A loop proline sits at one end of this binding site, touching both helices of a 64-residue minibinder. It belongs to the target, a transglycosylase SLT domain-containing protein from Acetobacteraceae. Structures and outcomes alike are computed: a prediction, not an experiment, decides how each design fares.

The target sequence is: MMTPQRFLAEVVEPALRALDLDSPGARELLLGTALQETGLRNIPQEGGPALGYFQMEPCTHDDIWARFLAYRPDLAGKVKALLPDGAPLASDLLSYPLYATAMARLLYARVAAPLPAAGDIAAQAAYYKRWYNTPEGAATVGEYLANWRSAMGEGACAPGSPGY

The starting binder is: MTREEYKAELRRLSRELIEMAERLDAGTLSKKETRELEKRHDELFDEFMRVWREFMALKAREAQ

Each design mutates the template, meaning the best binder so far. At the start, binder helix 1 runs from that proline, target P84, past target L94 to the loop spanning target R41 to P44. Helix 2 returns from target M1 and R6, across target Y96, toward P84.

The first design, I18M in helix 1, is a much poorer predicted binder. Methionine rests against target L94 as isoleucine does, but binder E22 loses touch with target P44. A long, flexible side chain may seat the helix less well than a compact, branched one.

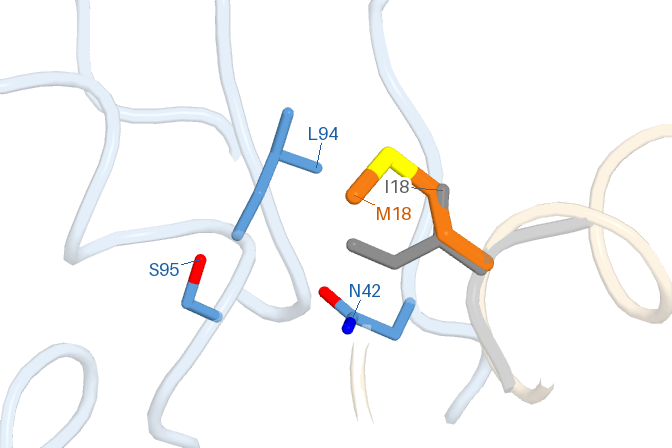
I18M beside target N42, L94 and S95, with the old side chain in gray, the new one in orange and target residues in blue. Only one of the repeated predictions is pictured each time, with dashes for its possible hydrogen bonds; the text counts only contacts that most of the models share.

Pairing I18R with A21G is expected to hurt greatly. The arginine reaches target P44 as well as L94, while glycine gives up alanine's faint contact with target N42 and I43. A charge on a nonpolar patch could be costly, as could glycine in a helix, and this design cannot separate the two.

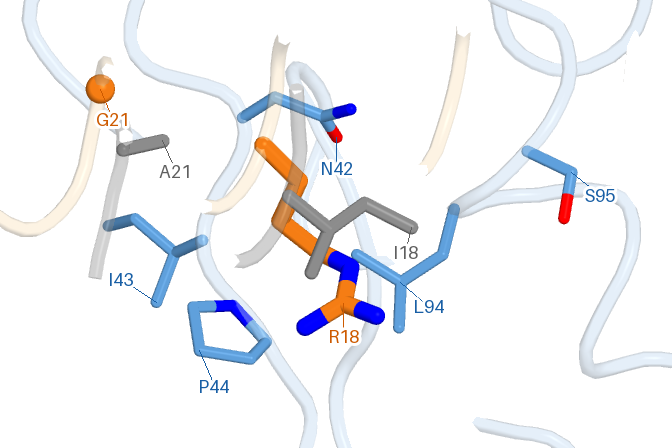
I18R and A21G with target N42, I43, P44, L94 and S95.

K59H, near the end of helix 2, is predicted to impair binding. Lysine donates a hydrogen bond to the backbone of target L83, whereas histidine makes no lasting contact, probably because it is too short.

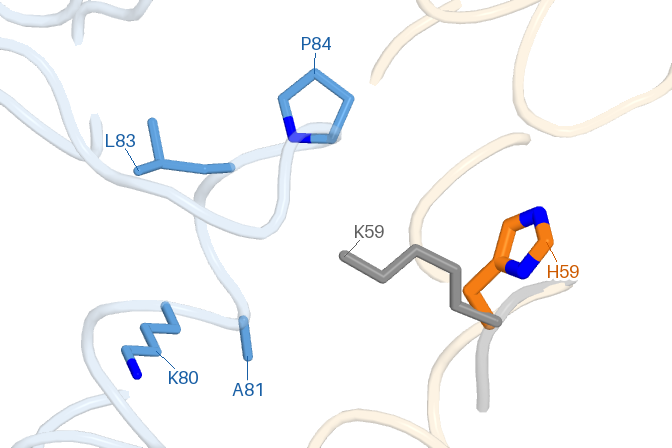
K59H near target K80, A81, L83 and P84.

With E38R, early in helix 2, the design is expected to be a weaker binder. Glutamate only grazes target M1, and arginine lies against it more fully. The added contact does not explain the loss, though the charge reversal may be unwelcome near the target's arginines.

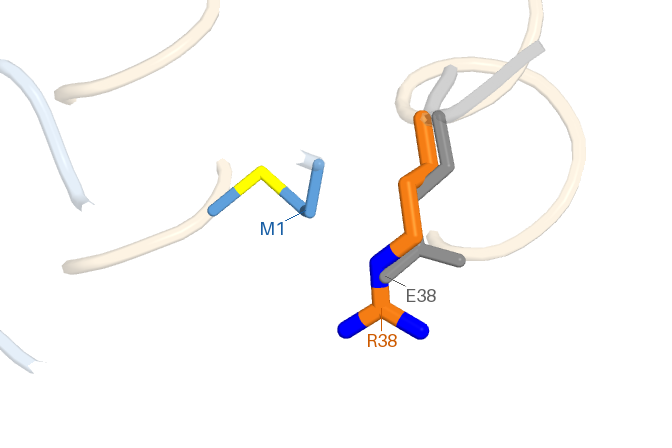
E38R next to target M1.

F45A, in the middle of helix 2, gives a much poorer predicted binder. Phenylalanine lies against target M2 and R6, and with alanine the binder can no longer be placed reliably. This suggests that the ring is an anchor, covering the methionine and the nonpolar stem of the arginine as a methyl group cannot.

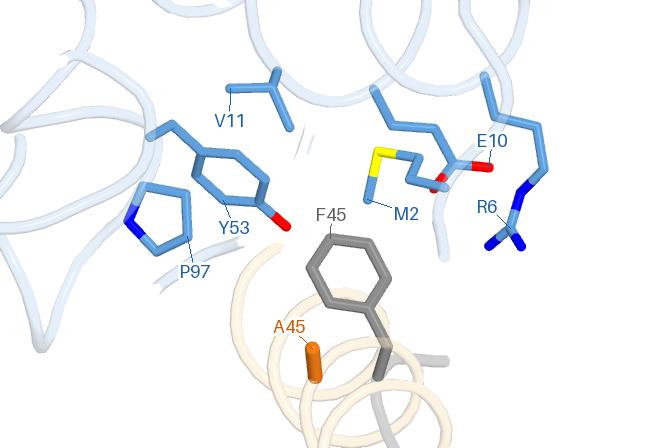
F45A among target M2, R6, E10, V11, Y53 and P97.

The combination of S14L, F45Y and F55L is predicted to impair binding severely. Leucine 14 touches target L94 and S95 but lacks serine's hydrogen bond to the S95 backbone. Tyrosine 45 keeps target M2 and loses R6, while leucine 55 stays on target P84. Binder R3 gains a hydrogen bond to the P84 backbone, but binder E22, F48 and W52 part from target P44, Y96 and L82, respectively. No single mutation can be blamed.

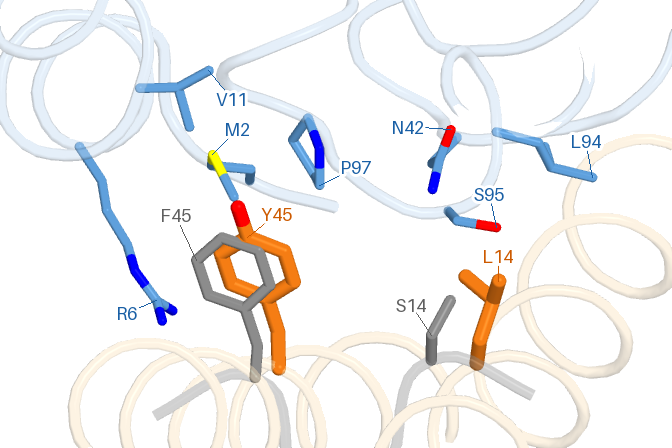
F45Y and S14L with target M2, R6, V11, N42, L94, S95 and P97.

A design carrying A21W and K59L is expected to be a far weaker binder. Tryptophan spreads over target M1, R41 and N42, well beyond alanine's reach, and binder M49 meets target L98. However, position 59 loses its hydrogen bond, binder K7 loses its salt bridge to target D85, and binder E22 leaves target P44. The bulky ring may shift the binder, or the missing lysine may account for much of the loss.

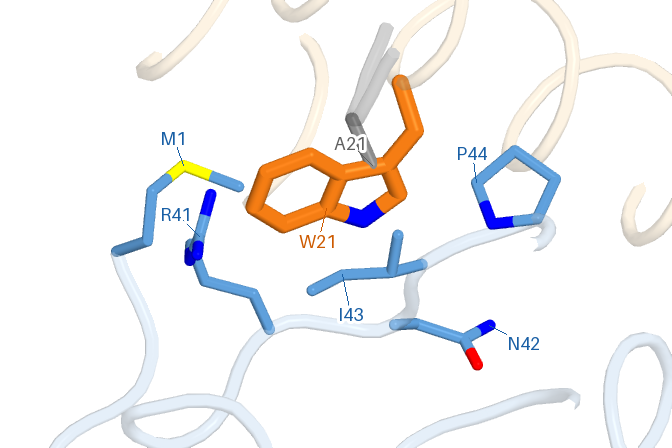
A21W beside target M1, R41, N42, I43 and P44.

K59E alone is expected to hurt badly. Glutamate cannot donate the hydrogen bond to target L83, and distant contacts change too. Binder R11 and S14 now touch target D85 and Y96, but the K7 salt bridge, the E22 contact and the hydrogen bond from binder D42 to target M1 all disappear. The lysine seems to help hold the whole binder in position.

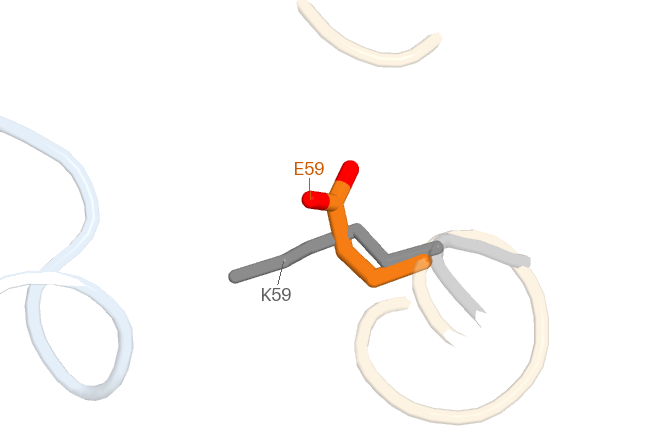
K59E, with the old binder laid onto the new pose and no target residue close enough to draw.

E22V, late in helix 1, yields a better predicted binder. Both side chains lie against target P44, so the gain probably reflects chemistry: a small nonpolar group suits a proline ring better than a carboxylate that prefers water. E22V is carried forward in the template.

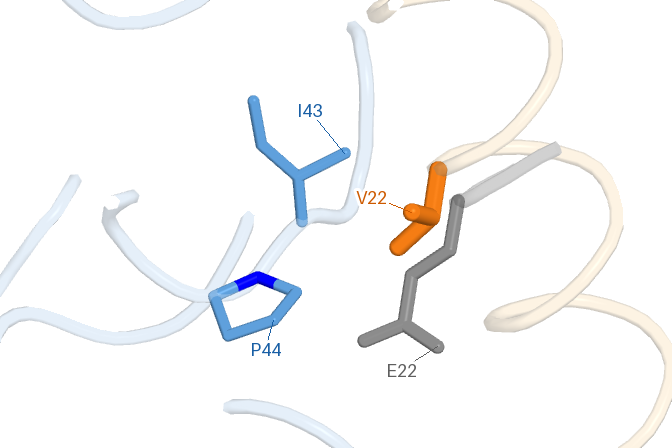
E22V next to target I43 and P44.

Together, W52F and F55L in helix 2 are predicted to improve binding. In the template, tryptophan 52 touches target L82, P84 and Y96. Phenylalanine keeps L82 and Y96, and leucine 55 preserves its predecessor's contact with P84. Binder K7 and L10 also settle against target P84 and Y96, respectively, so the smaller pair may let helix 1 approach more closely. Both mutations join the template.

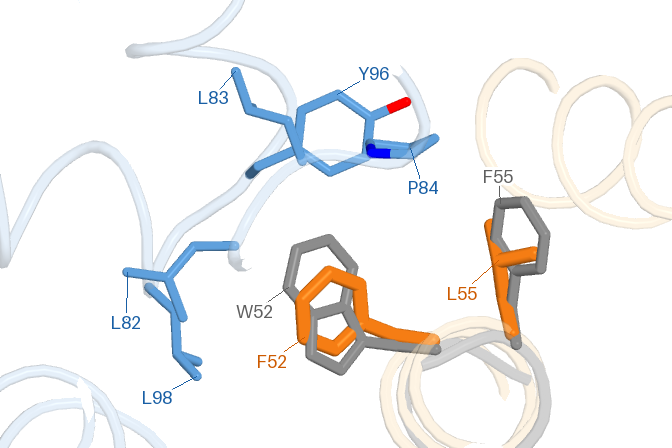
W52F and F55L with target L82, L83, P84, Y96 and L98.

Adding L10I, D46W and K59L makes a much poorer predicted binder. Isoleucine 10 only brushes target Y96. Tryptophan 46 covers target M2, R6 and E10 but forfeits aspartate's salt bridge to R6, and leucine 59 keeps target P84 without the hydrogen bond to L83. Binder F45 trades target R6 for V11, and binder D25 leaves target R41. The lost polar contacts plausibly outweigh the new packing.

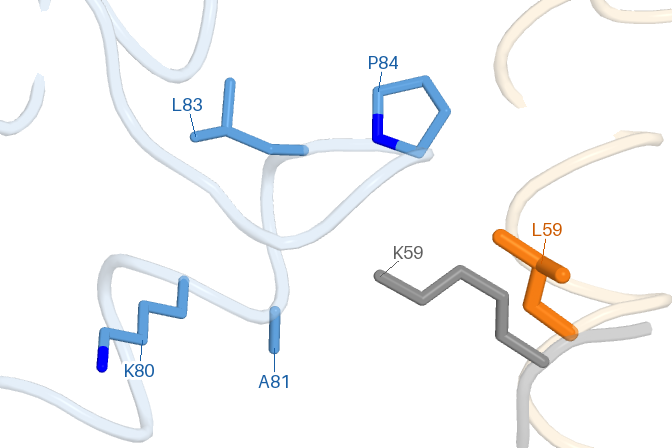
K59L near target K80, A81, L83 and P84.

The design with A21D, D25Y and V51L is expected to be a stronger binder. Where alanine only skims the loop, aspartate 21 forms a salt bridge with target R41 and a hydrogen bond to the backbone of target N42. Tyrosine 25 retains target R41 and I43 and adds T38. Binder V22 moves from target P44 to I43, and binder D42 gains a salt bridge to target R6. Position 51 has no stable contact before or after. The aspartate is a plausible cause, though it is not tested alone, and all three mutations enter the template.

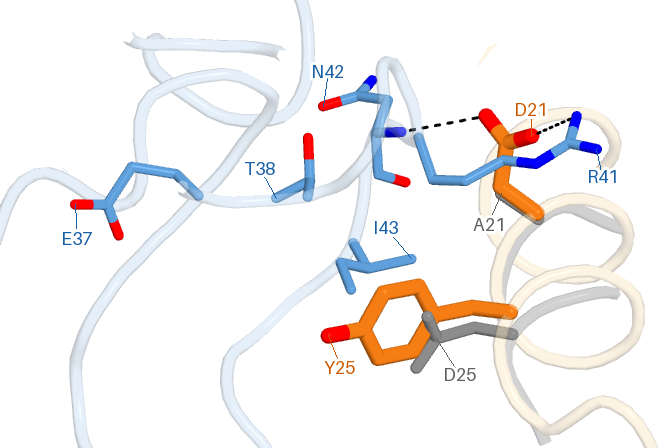
D25Y and A21D beside target E37, T38, R41, N42 and I43.

R3G with D46Q leaves predicted binding about the same. Glycine drops the hydrogen bond to the target P84 backbone, while binder M56 gains contact with that proline. Glutamine loses the salt bridge to target R6 but also removes a negative charge near target E10, so these effects may cancel. The template is kept.

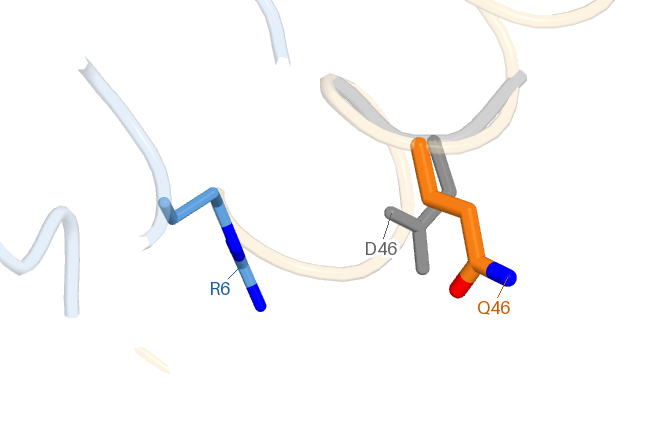
D46Q next to target R6.

I18V is expected to make little difference and is not carried forward. Valine sits on target L94 just as isoleucine does. Both branch close to the backbone, unlike methionine, which suggests that shape matters here beyond simply being nonpolar.

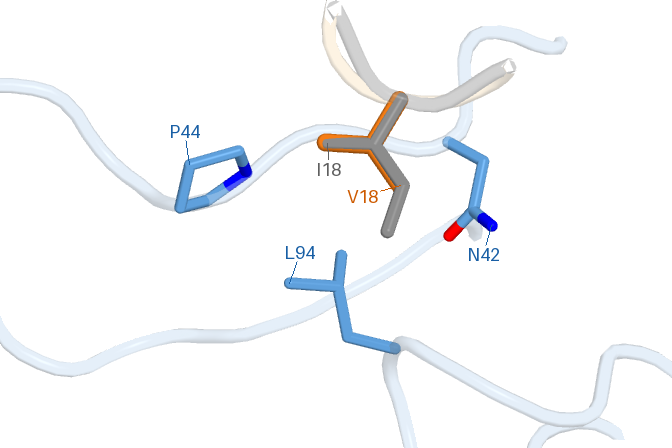
I18V with target N42, P44 and L94.

S14N gives a comparable predicted binder. In this template, serine makes only glancing contact with target L94 and S95. Asparagine hydrogen-bonds to the L94 backbone and leans on S95, but binder D21 loses its packing against target N42, and binder F52 and M56 leave target L82. Gains and losses appear to balance, and the template stands.

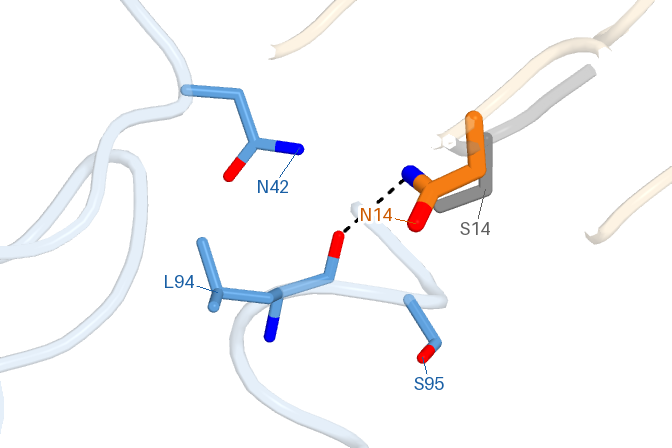
S14N beside target N42, L94 and S95.

Y25V is predicted to have little effect on binding. Valine gives up target T38 while keeping R41 and I43, so the ring's extra reach seems dispensable. The template retains tyrosine.

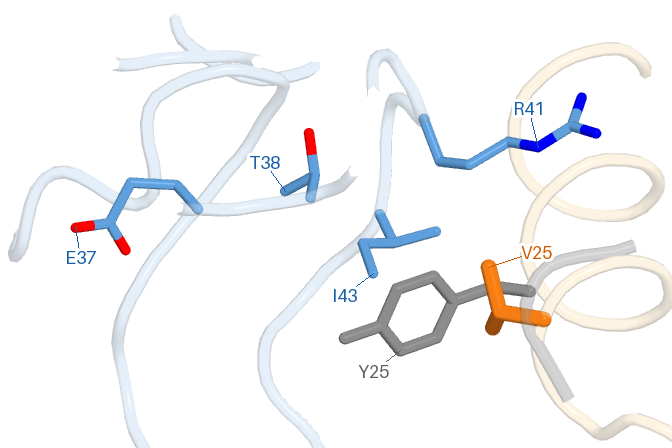
Y25V near target E37, T38, R41 and I43.

D21G combined with D42L is expected to hurt. Glycine abandons target R41 and N42, while leucine loses the hydrogen bond to target M1 and the salt bridge to target R6. Binder L24 and Y25 part from target R41 and T38, and binder V22 slips from target I43 back to P44. A new salt bridge from binder R11 to target D85 apparently does not compensate. Either aspartate, or both, may matter.

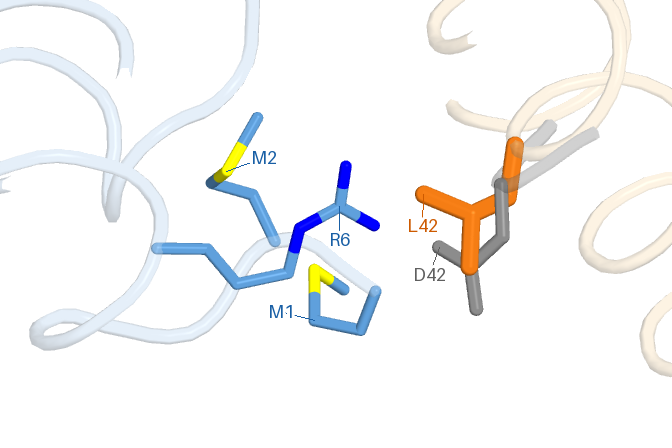
D42L with target M1, M2 and R6.

The best design overall carries A21D, E22V, D25Y, V51L, W52F and F55L. It is a far better predicted binder than the start, and its interface is modelled with confidence.

Its sequence is: MTREEYKAELRRLSRELIEMDVRLYAGTLSKKETRELEKRHDELFDEFMRLFRELMALKAREAQ

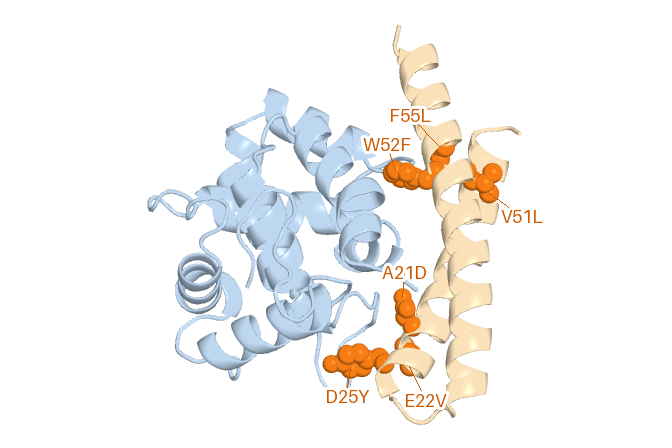
The whole final complex, with the target in pale blue, the binder in pale orange and side chains that differ from the start as orange spheres.

Against this target, the predictions favor phenylalanine at binder position 45 over target M2 and R6, isoleucine or valine at 18 on target L94, valine at 22 beside target I43 and P44, and lysine at 59 reaching the backbone of target L83. Single mutations support each of these choices. Evidence from combined mutations also favors aspartate at 21 for target R41 and N42, aspartate at 42 for target M1 and R6, and phenylalanine 52 with leucine 55 around target L82, P84 and Y96. Binder positions 14 and 25 allow some variation, as do 3 and 46 when changed together to glycine and glutamine.

The predictions argue against removing the ring at binder position 45, replacing the lysine at 59, placing a long flexible side chain at 18 or putting arginine at 38. Designs with glycine at 21, or tryptophan at 21 or 46, also fare poorly, although other mutations accompany them. Overall, the favored binder fits nonpolar side chains to the target's nonpolar patches without excess bulk, offers acids to its arginines and keeps a hydrogen bond to the loop backbone beside target P84.